# Minibinder variants against an LPS-assembly lipoprotein

The target is the LPS-assembly lipoprotein from Alphaproteobacteria.

Target sequence: MWLFDRRTLLILTAAALTGCGFAPAYGPSGPAAQLLDGVTVDAPKTRDEQLLVQELETRLGRTDQGRFELGYVLSFAEKRMAVTADNITTRFNLVGTVEYALRNPDDGTVLTKGSVSSFTGYSTTSSTVATLASERDARRRLATILADQIVTRLIAASPGLPE

Starting binder sequence: SEAEVRELRRMMRETSKRIGLDKDLAAIRKALDDDDYDAQQDAFNRFVISYEALHDAEEEASGDGPPSHEQLANYELFMAFGNALRGYIAQ

Structure prediction before any mutation:
């Protein structure tokens, strides 16, 4: 049988140190464990949705037969935030909002839902290629932020989810 | 931490003075006082949307002209406060 002494504590401590960055909410006995490999994320229809789904699936795992289905309505809006005297835009703000719902796939019952919003910015250069790369990178960064917010809210809601 | 909340409160006062959005800032203040993650996230979400709406209204009123120095300074304040608040909520 396992000892409850210093050796057990040292093993647990060492595992935590070596496992830095692992999310304990996905532990086998935690309420969030049913989210890991248990959520089917709705298929993306746009490039921005592909970025969001990619980040969601990285965190939740990918399954076609999850106990839960995650739907979303994604909106990105781009705003000009700085221009030169010649009216050339040099900075953009990218604002994103996701309305999400976690559902029972059998009957469509909404188990939990919410809204998350955030922003990021990017700057332009004289190079068209570098500007397109900056915009693409900003959209990916924003999708990462929004996915993190969604997953954190799902984890917080997980004690209320049906077994 | 107490220092982070103190700095957030300073930025909220400056935001109220220069930008406005006092209803959204009051919701943020309450959510911070309550130490309620969902309320903090909701208040942050509304603040971002409200600033976007304010910027849209200013852009519509000014047409295609460049933003004023005041508009640019207010954007920098929005970014600084928004980043700090988002970072605080994420811990």
């Amino acid at each position: 049988m396992w000892l409850f002494d210093r050796r057990t504590l040292l093993i647990l401590t060492a595992a935590a140190l070596t496992g830095c960055g692992f999310a304990p909410a996905y532990g086998p006995s935690g309420p969030a464990a049913q989210l890991l490999d248990g959520v089917t994320v709705d298929a993306p229809k746009t490039r921005d949705e592909q970025l969001l789904v990619q980040e969601l699936e990285t965190r939740l795992g990918r399954t076609d037969q999850g106990r839960f289905e995650l739907g979303y309505v994604l909106s990105f809006a781009e705003k000009r935030m700085a221009v030169t005297a010649d009216n050339i835009t040099t900075r953009f703000n990218l604002v994103g909002t996701v309305e999400y719902a976690l559902r029972n796939p059998d009957d469509g019952t909404v188990l939990t839902k919410g809204s998350v919003s955030s922003f990021t910015g990017y700057s332009t250069t004289s190079s068209t290629v570098a500007t397109l790369a900056s915009e693409r990178d900003a959209r990916r960064r924003l999708a990462t932020i929004l996915a993190d917010q969604i997953v954190t809210r799902l984890i917080a809601a997980s004690p209320g989810l049906p077994e | 931490s107490e220092a982070e909340v103190r700095e957030l409160r300073r930025m909220m006062r400056e935001t109220s003075k220069r930008i406005g959005l006092d209803k959204d800032l009051a919701a943020i203040r309450k959510a911070l006082d309550d130490d309620d993650y969902d309320a903090q996230q909701d208040a942050f979400n509304r603040f971002v949307i409200s600033y976007e709406a304010l910027h849209d209204a200013e852009e519509e009123a000014s047409g295609d002209g460049p933003p004023s120095h005041e508009q640019l300074a207010n954007y920098e304040l929005f970014m600084a406060f928004g980043n700090a608040l988002r970072g605080y909520i994420a811990q």

All structures here are computed, as is each mutation's effect on binding; nothing is measured.

Step 1. E59D+D64G+F78L scores far above the starting design and becomes the parent, the best design so far and the base for further mutations. The start cannot be placed on the target with confidence, so there are no old contacts to compare. In the variant, D59 on binder helix 3 forms a salt bridge with target R80, and G64 in the following loop grazes the same arginine. L78 on helix 4 just reaches target F119. An acid suits R80, and glycine may let the loop settle beside it, but the gain cannot be assigned to any one mutation.

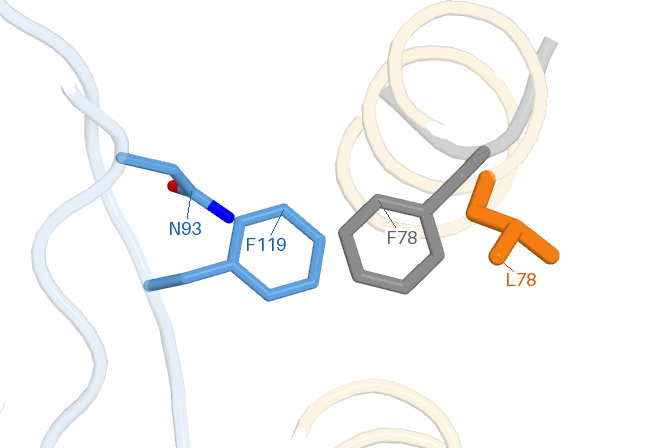
F78L beside target N93 and F119, with the old side chain in gray, the new one in orange and target residues in blue. The close-ups each come from a single predicted structure, whose polar contacts are dashed; some don't hold up in repeat predictions, and the text doesn't count them.

Step 2. With E52S+Y75F, the design scores above the parent, and both mutations are carried forward. On helix 3, E52 has a salt bridge with target K79 and rests against K79 and V95, whereas the smaller S52 simply hydrogen-bonds to the lysine. On helix 4, F75 lies against target M81 as the tyrosine does. Losing the hydroxyl may suit that nonpolar neighbor, though the serine could equally be responsible. The salt bridge at binder position 52 appears dispensable.

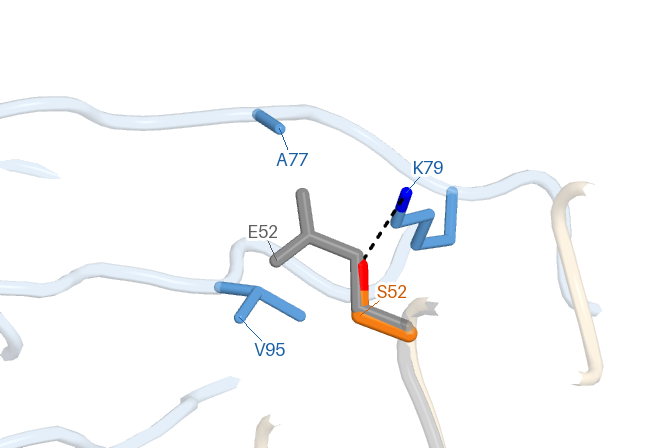
E52S with target A77, K79 and V95.

Step 3. D59Y+P67Q scores about level with the parent, which stays in place. Y59 lies against target R80 instead of pairing with its charge. In the binder loop, Q67 hydrogen-bonds to the backbone of target V83, a residue the proline only brushes. Meanwhile, binder G64 loses a backbone hydrogen bond to target R80, and binder L72 leaves target M81. The gains and losses plausibly cancel.

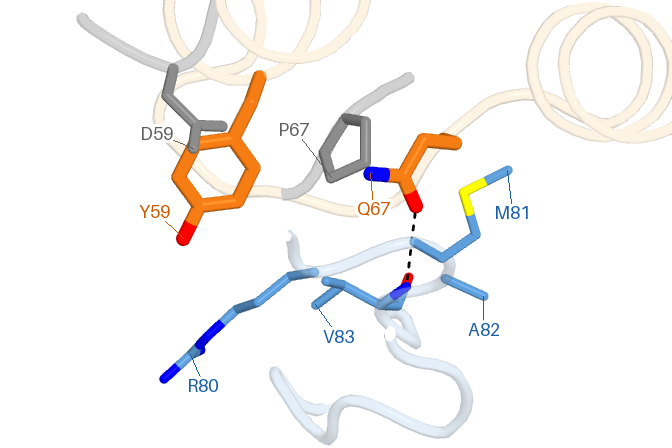
D59Y+P67Q with target R80, M81, A82 and V83.

Step 4. N45H+R86M+I89W scores far below the parent and is dropped. In the parent, N45 on helix 3 hydrogen-bonds to the backbone of target strand residues S115 and S117. R86 on helix 4 bonds to target S118 and the F119 backbone, and leans on I145. H45 keeps a hydrogen bond to S117 but lacks those to the backbone. M86, with no side-chain donor, merely skims S118 and F119, and W89 adds only a faint contact with target Q149. The binder shifts, gaining some packing elsewhere and losing some. The loss of polar anchors along the strand is a likely cause.

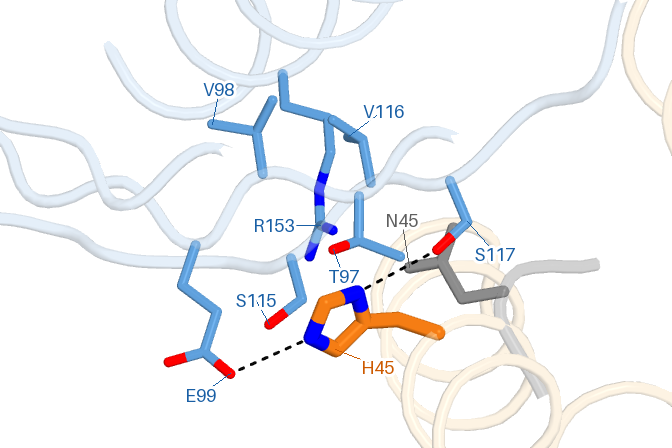
N45H among target T97, E99, S115, V116 and S117.

Step 5. The N45T+E76D+Y88H variant scores far below the parent and is not kept. Threonine has less reach than asparagine, and T45 hardly meets target S117. D76 on helix 4 preserves the salt bridge to target R91, while binder position 88 swaps a marginal contact with target R7 for another with L12. The pose shifts, and binder H55 and G64 lose their contacts with target R80. The missing backbone hydrogen bonds at position 45 are the likeliest explanation, though that mutation is not tested alone.

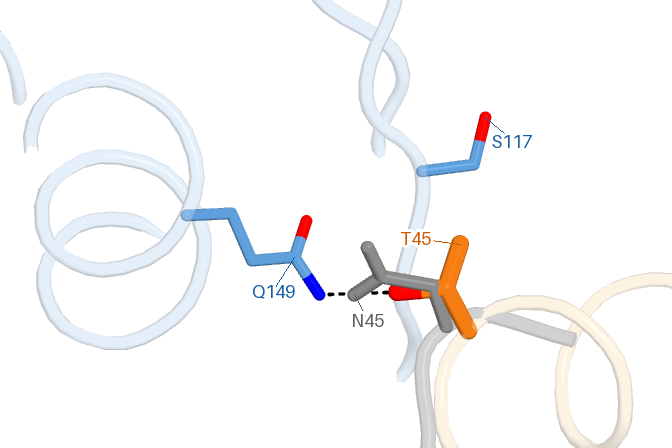
N45T near target S117 and Q149, with the old binder laid onto the new pose.

Step 6. Y51K+D56I, both on helix 3, scores far below the parent and is discarded. Y51 hydrogen-bonds to target N93 and sits against V95, and D56 pairs with target K79. The variant adopts a different pose, in which K51 meets target E99 and I56 has no stable partner. Removing an acid and adding a lysine probably fits poorly with a target patch that already carries the positive charges of K79 and R80.

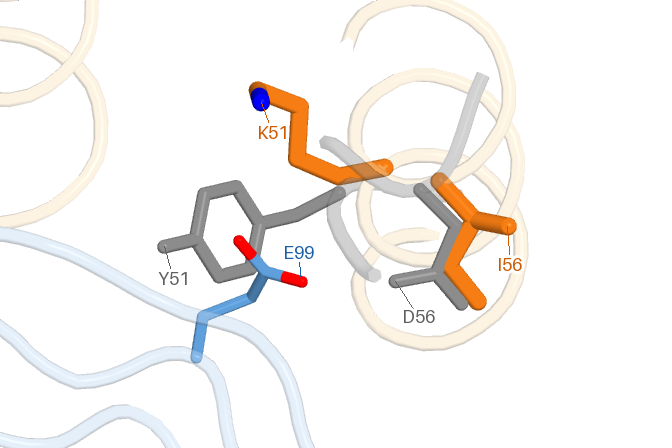
Y51K+D56I and target E99, with the old binder laid onto the new pose.

Step 7. E76D+L78F scores above the parent and replaces it. D76 holds the salt bridge to target R91 with a shorter side chain. Position 78 returns to its starting phenylalanine, which packs against target F119, while this parent's leucine has no lasting contact. Elsewhere, binder Y37 gains a hydrogen bond to the backbone of target R153, and binder Y51 and H55 settle onto target M81. The hydrogen bonds from Y51 to target N93 and from S52 to target K79 disappear. Aromatic packing is a plausible source of the gain, which would suggest that step 1 succeeds despite F78L.

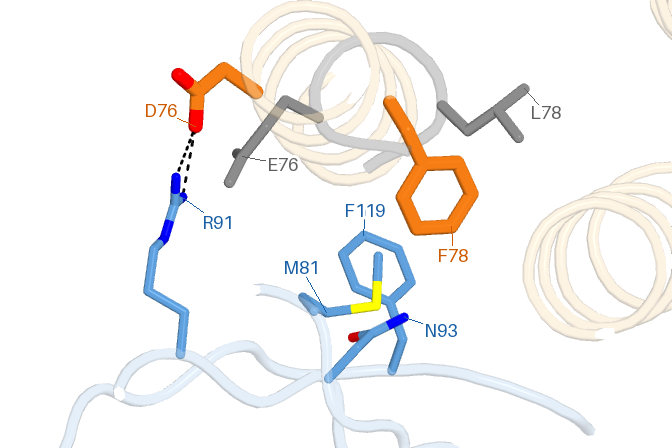
E76D+L78F with target M81, R91, N93 and F119.

Step 8. With Q41S+N45Y on helix 3, the design scores far below the parent and is set aside. S41 hydrogen-bonds to target R153 but gives up the glutamine's packing on target Q149. Y45 reaches target E99 and still lies along S115 to S117, yet its ring does not reproduce the amide's bonds to the strand backbone. Binder Y37 also loses its hydrogen bond to R153 and its contact with target A156. The new polar contacts apparently fail to make up for the old ones.

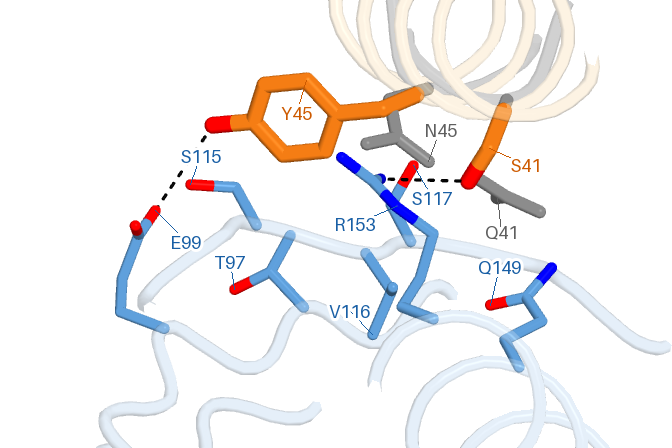
Q41S+N45Y with target E99, S115, V116, S117, Q149 and R153.

Step 9. N45I+D76E scores far below the parent, so neither mutation stays. I45 touches target S117, but its side chain cannot hydrogen-bond. The binder shifts, E76 has no regular partner, binder D38 loses its salt bridge to target R153, and binder Y37 loses part of its hold. Since glutamate at position 76 pairs with target R91 in earlier parents, the isoleucine is the more likely cause.

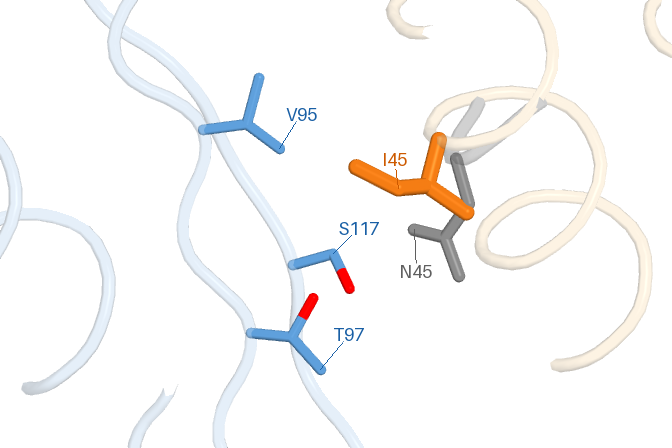
N45I near target V95, T97 and S117, with the old binder laid onto the new pose.

Step 10. D35E+Y37E+R86F scores far below the parent and is dropped. No reliable pose emerges, so only the old contacts offer clues. Y37 on helix 3 lies across T152, R153 and A156 of a target helix, a surface that glutamate would probably cover less well. Phenylalanine cannot supply the hydrogen bonds from R86 to target S118 and F119. Binder loop residue D35 has no consistent contact and presumably matters least.

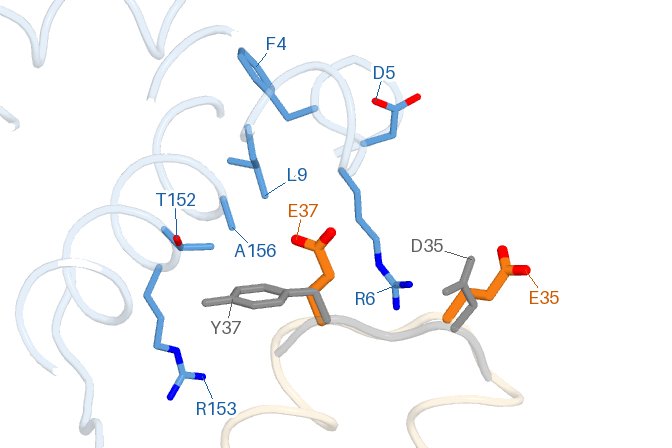
D35E+Y37E near target R6, L9, T152, R153 and A156, with the variant laid onto the parent's pose.

Step 11. The D35E+Q40I+F78Y variant scores far below the parent and is not kept. Binder positions 35 and 40 make no stable target contact before or after, and Y78 still rests on target F119. These local contacts do not explain the drop. Binder Y37 does come away from target T152 and R153, which may reflect an indirect effect of any of the mutations.

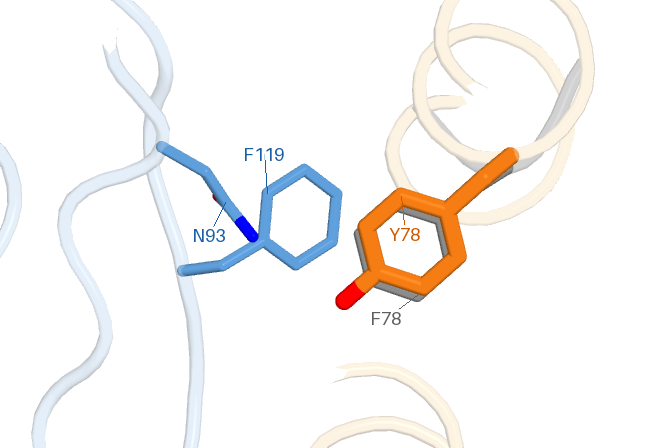
F78Y with target N93 and F119.

Step 12. Q41Y+N83I scores far below the parent, which is retained. Y41 keeps the glutamine's contacts with target Q149 and R153 and adds T152, while I83 on helix 4 meets target F119 as the asparagine does. However, binder Y37 loses both its packing and its hydrogen bond with R153. The larger ring at position 41 may displace this neighbor one helical turn away, although a cost from I83 cannot be excluded.

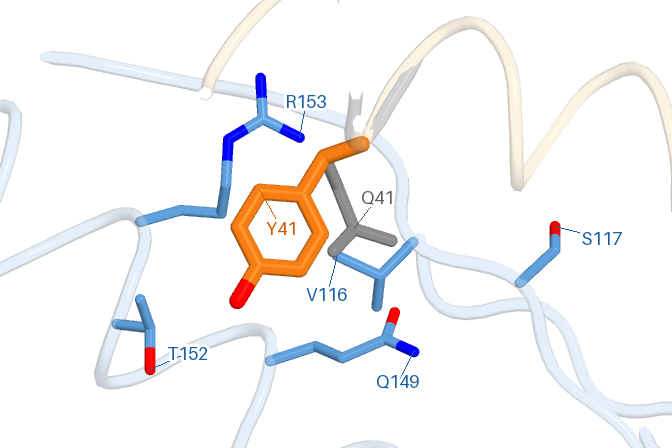
Q41Y with target V116, S117, Q149, T152 and R153.

Step 13. With Y37D+D56Q+R86Y, the design scores far below the parent and is discarded. It cannot be positioned confidently. The mutations remove the ring that covers the target helix, the charge that pairs with target K79, and the arginine that bonds to target S118 and F119. Disturbing these separate regions together probably leaves too little to define a pose.

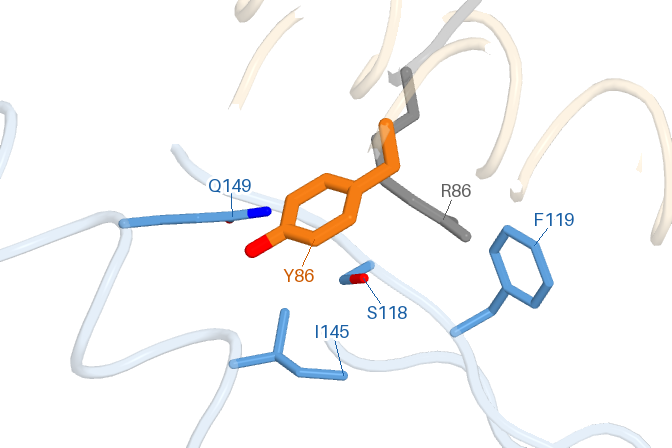
R86Y with target S118, F119, I145 and Q149.

Step 14. Q41E+R86Q scores far below the parent and is set aside. Its placement is also uncertain. Glutamate adds a charge where neutral Q41 rests on target Q149 and R153, and Q86 may be too short to bond to the target strand as arginine does. Binder Y37 is unchanged here, so keeping it is not enough to secure the modelled pose.

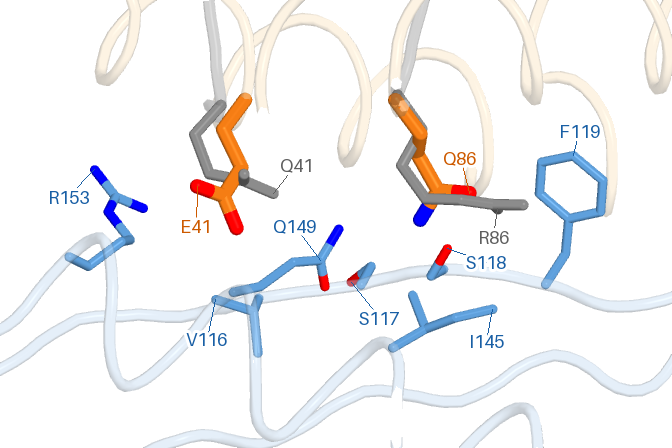
Q41E+R86Q near target S118, F119, I145, Q149 and R153, with the variant laid onto the parent's pose.

Step 15. N45D+F78Y+Q91E scores far below the parent and is dropped. D45 keeps a hydrogen bond to the backbone of target S117 and gains a salt bridge with target R153, but loses the bond to target S115, as might be expected without the amide donor. Binder Y37 detaches from target R153 and A156. Y78 stays on target F119, and the binder's last residue trades glancing contacts with target R6 and R7 for one with D5. Because F78Y also occurs in step 11, aspartate cannot take sole blame.

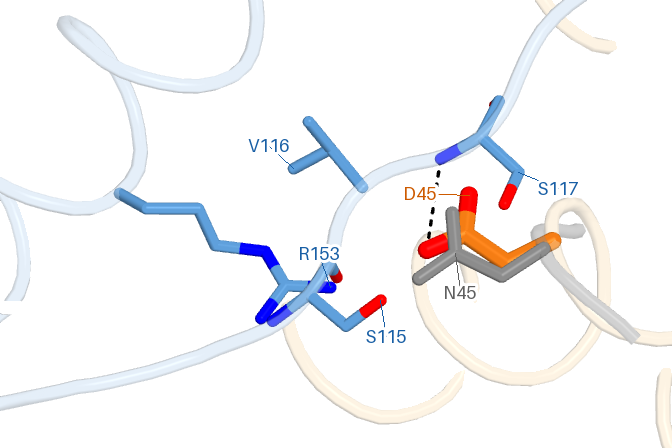
N45D with target S115, V116, S117 and R153.

Step 16. Y37E+G82W scores far below the parent and is not kept. The variant yields no dependable pose. Glutamate again removes the ring from the target helix. G82 on helix 4 lightly touches target F119, which other binder side chains already surround, so there may be no room for tryptophan. Either mutation could account for the result.

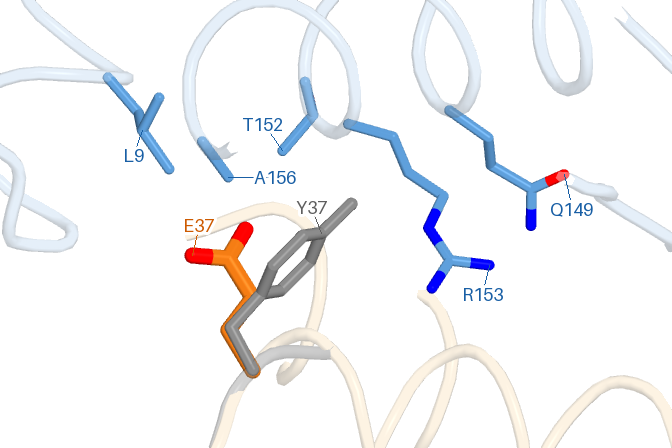
Y37E near target L9, Q149, T152, R153 and A156, with the variant laid onto the parent's pose.

The best design is the one from step 7. It scores far above the start, has a confidently predicted interface, and carries E52S+E59D+D64G+Y75F+E76D.

Final binder sequence: SEAEVRELRRMMRETSKRIGLDKDLAAIRKALDDDDYDAQQDAFNRFVISYSALHDAEDEASGGGPPSHEQLANFDLFMAFGNALRGYIAQ

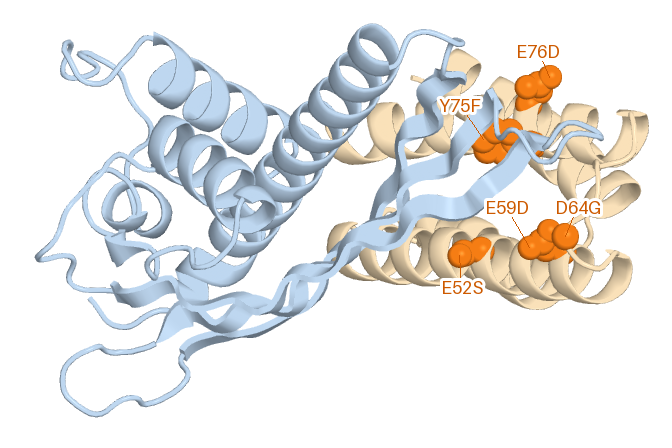
The final complex, with the target in pale blue, the binder in pale orange and side chains that differ from the start as orange spheres.

Since every step combines mutations, preferences at single positions are inferences. The predictions favor hydrogen bonding along the target's S115 to F119 strand, supplied by asparagine at binder position 45 and arginine at 86. Against the target helix, they favor aromatic Y37 beside a medium-sized, neutral Q41, with binder acids D38 and D42 pairing with target R153. Every variant that replaces binder Y37, Q41, N45 or R86 scores far below its parent.

The predictions also favor enclosing target F119 with binder F44, V48, F78, M79 and N83, and covering target M81 with the rings of binder Y51, H55 and F75. Acids at binder positions 56 and 76 complement target K79 and R91, while a small serine suffices at 52. On weaker evidence, they argue against lysine at binder position 51, loss of the acid at 56, tyrosine at 78 and a bulky side chain at 82.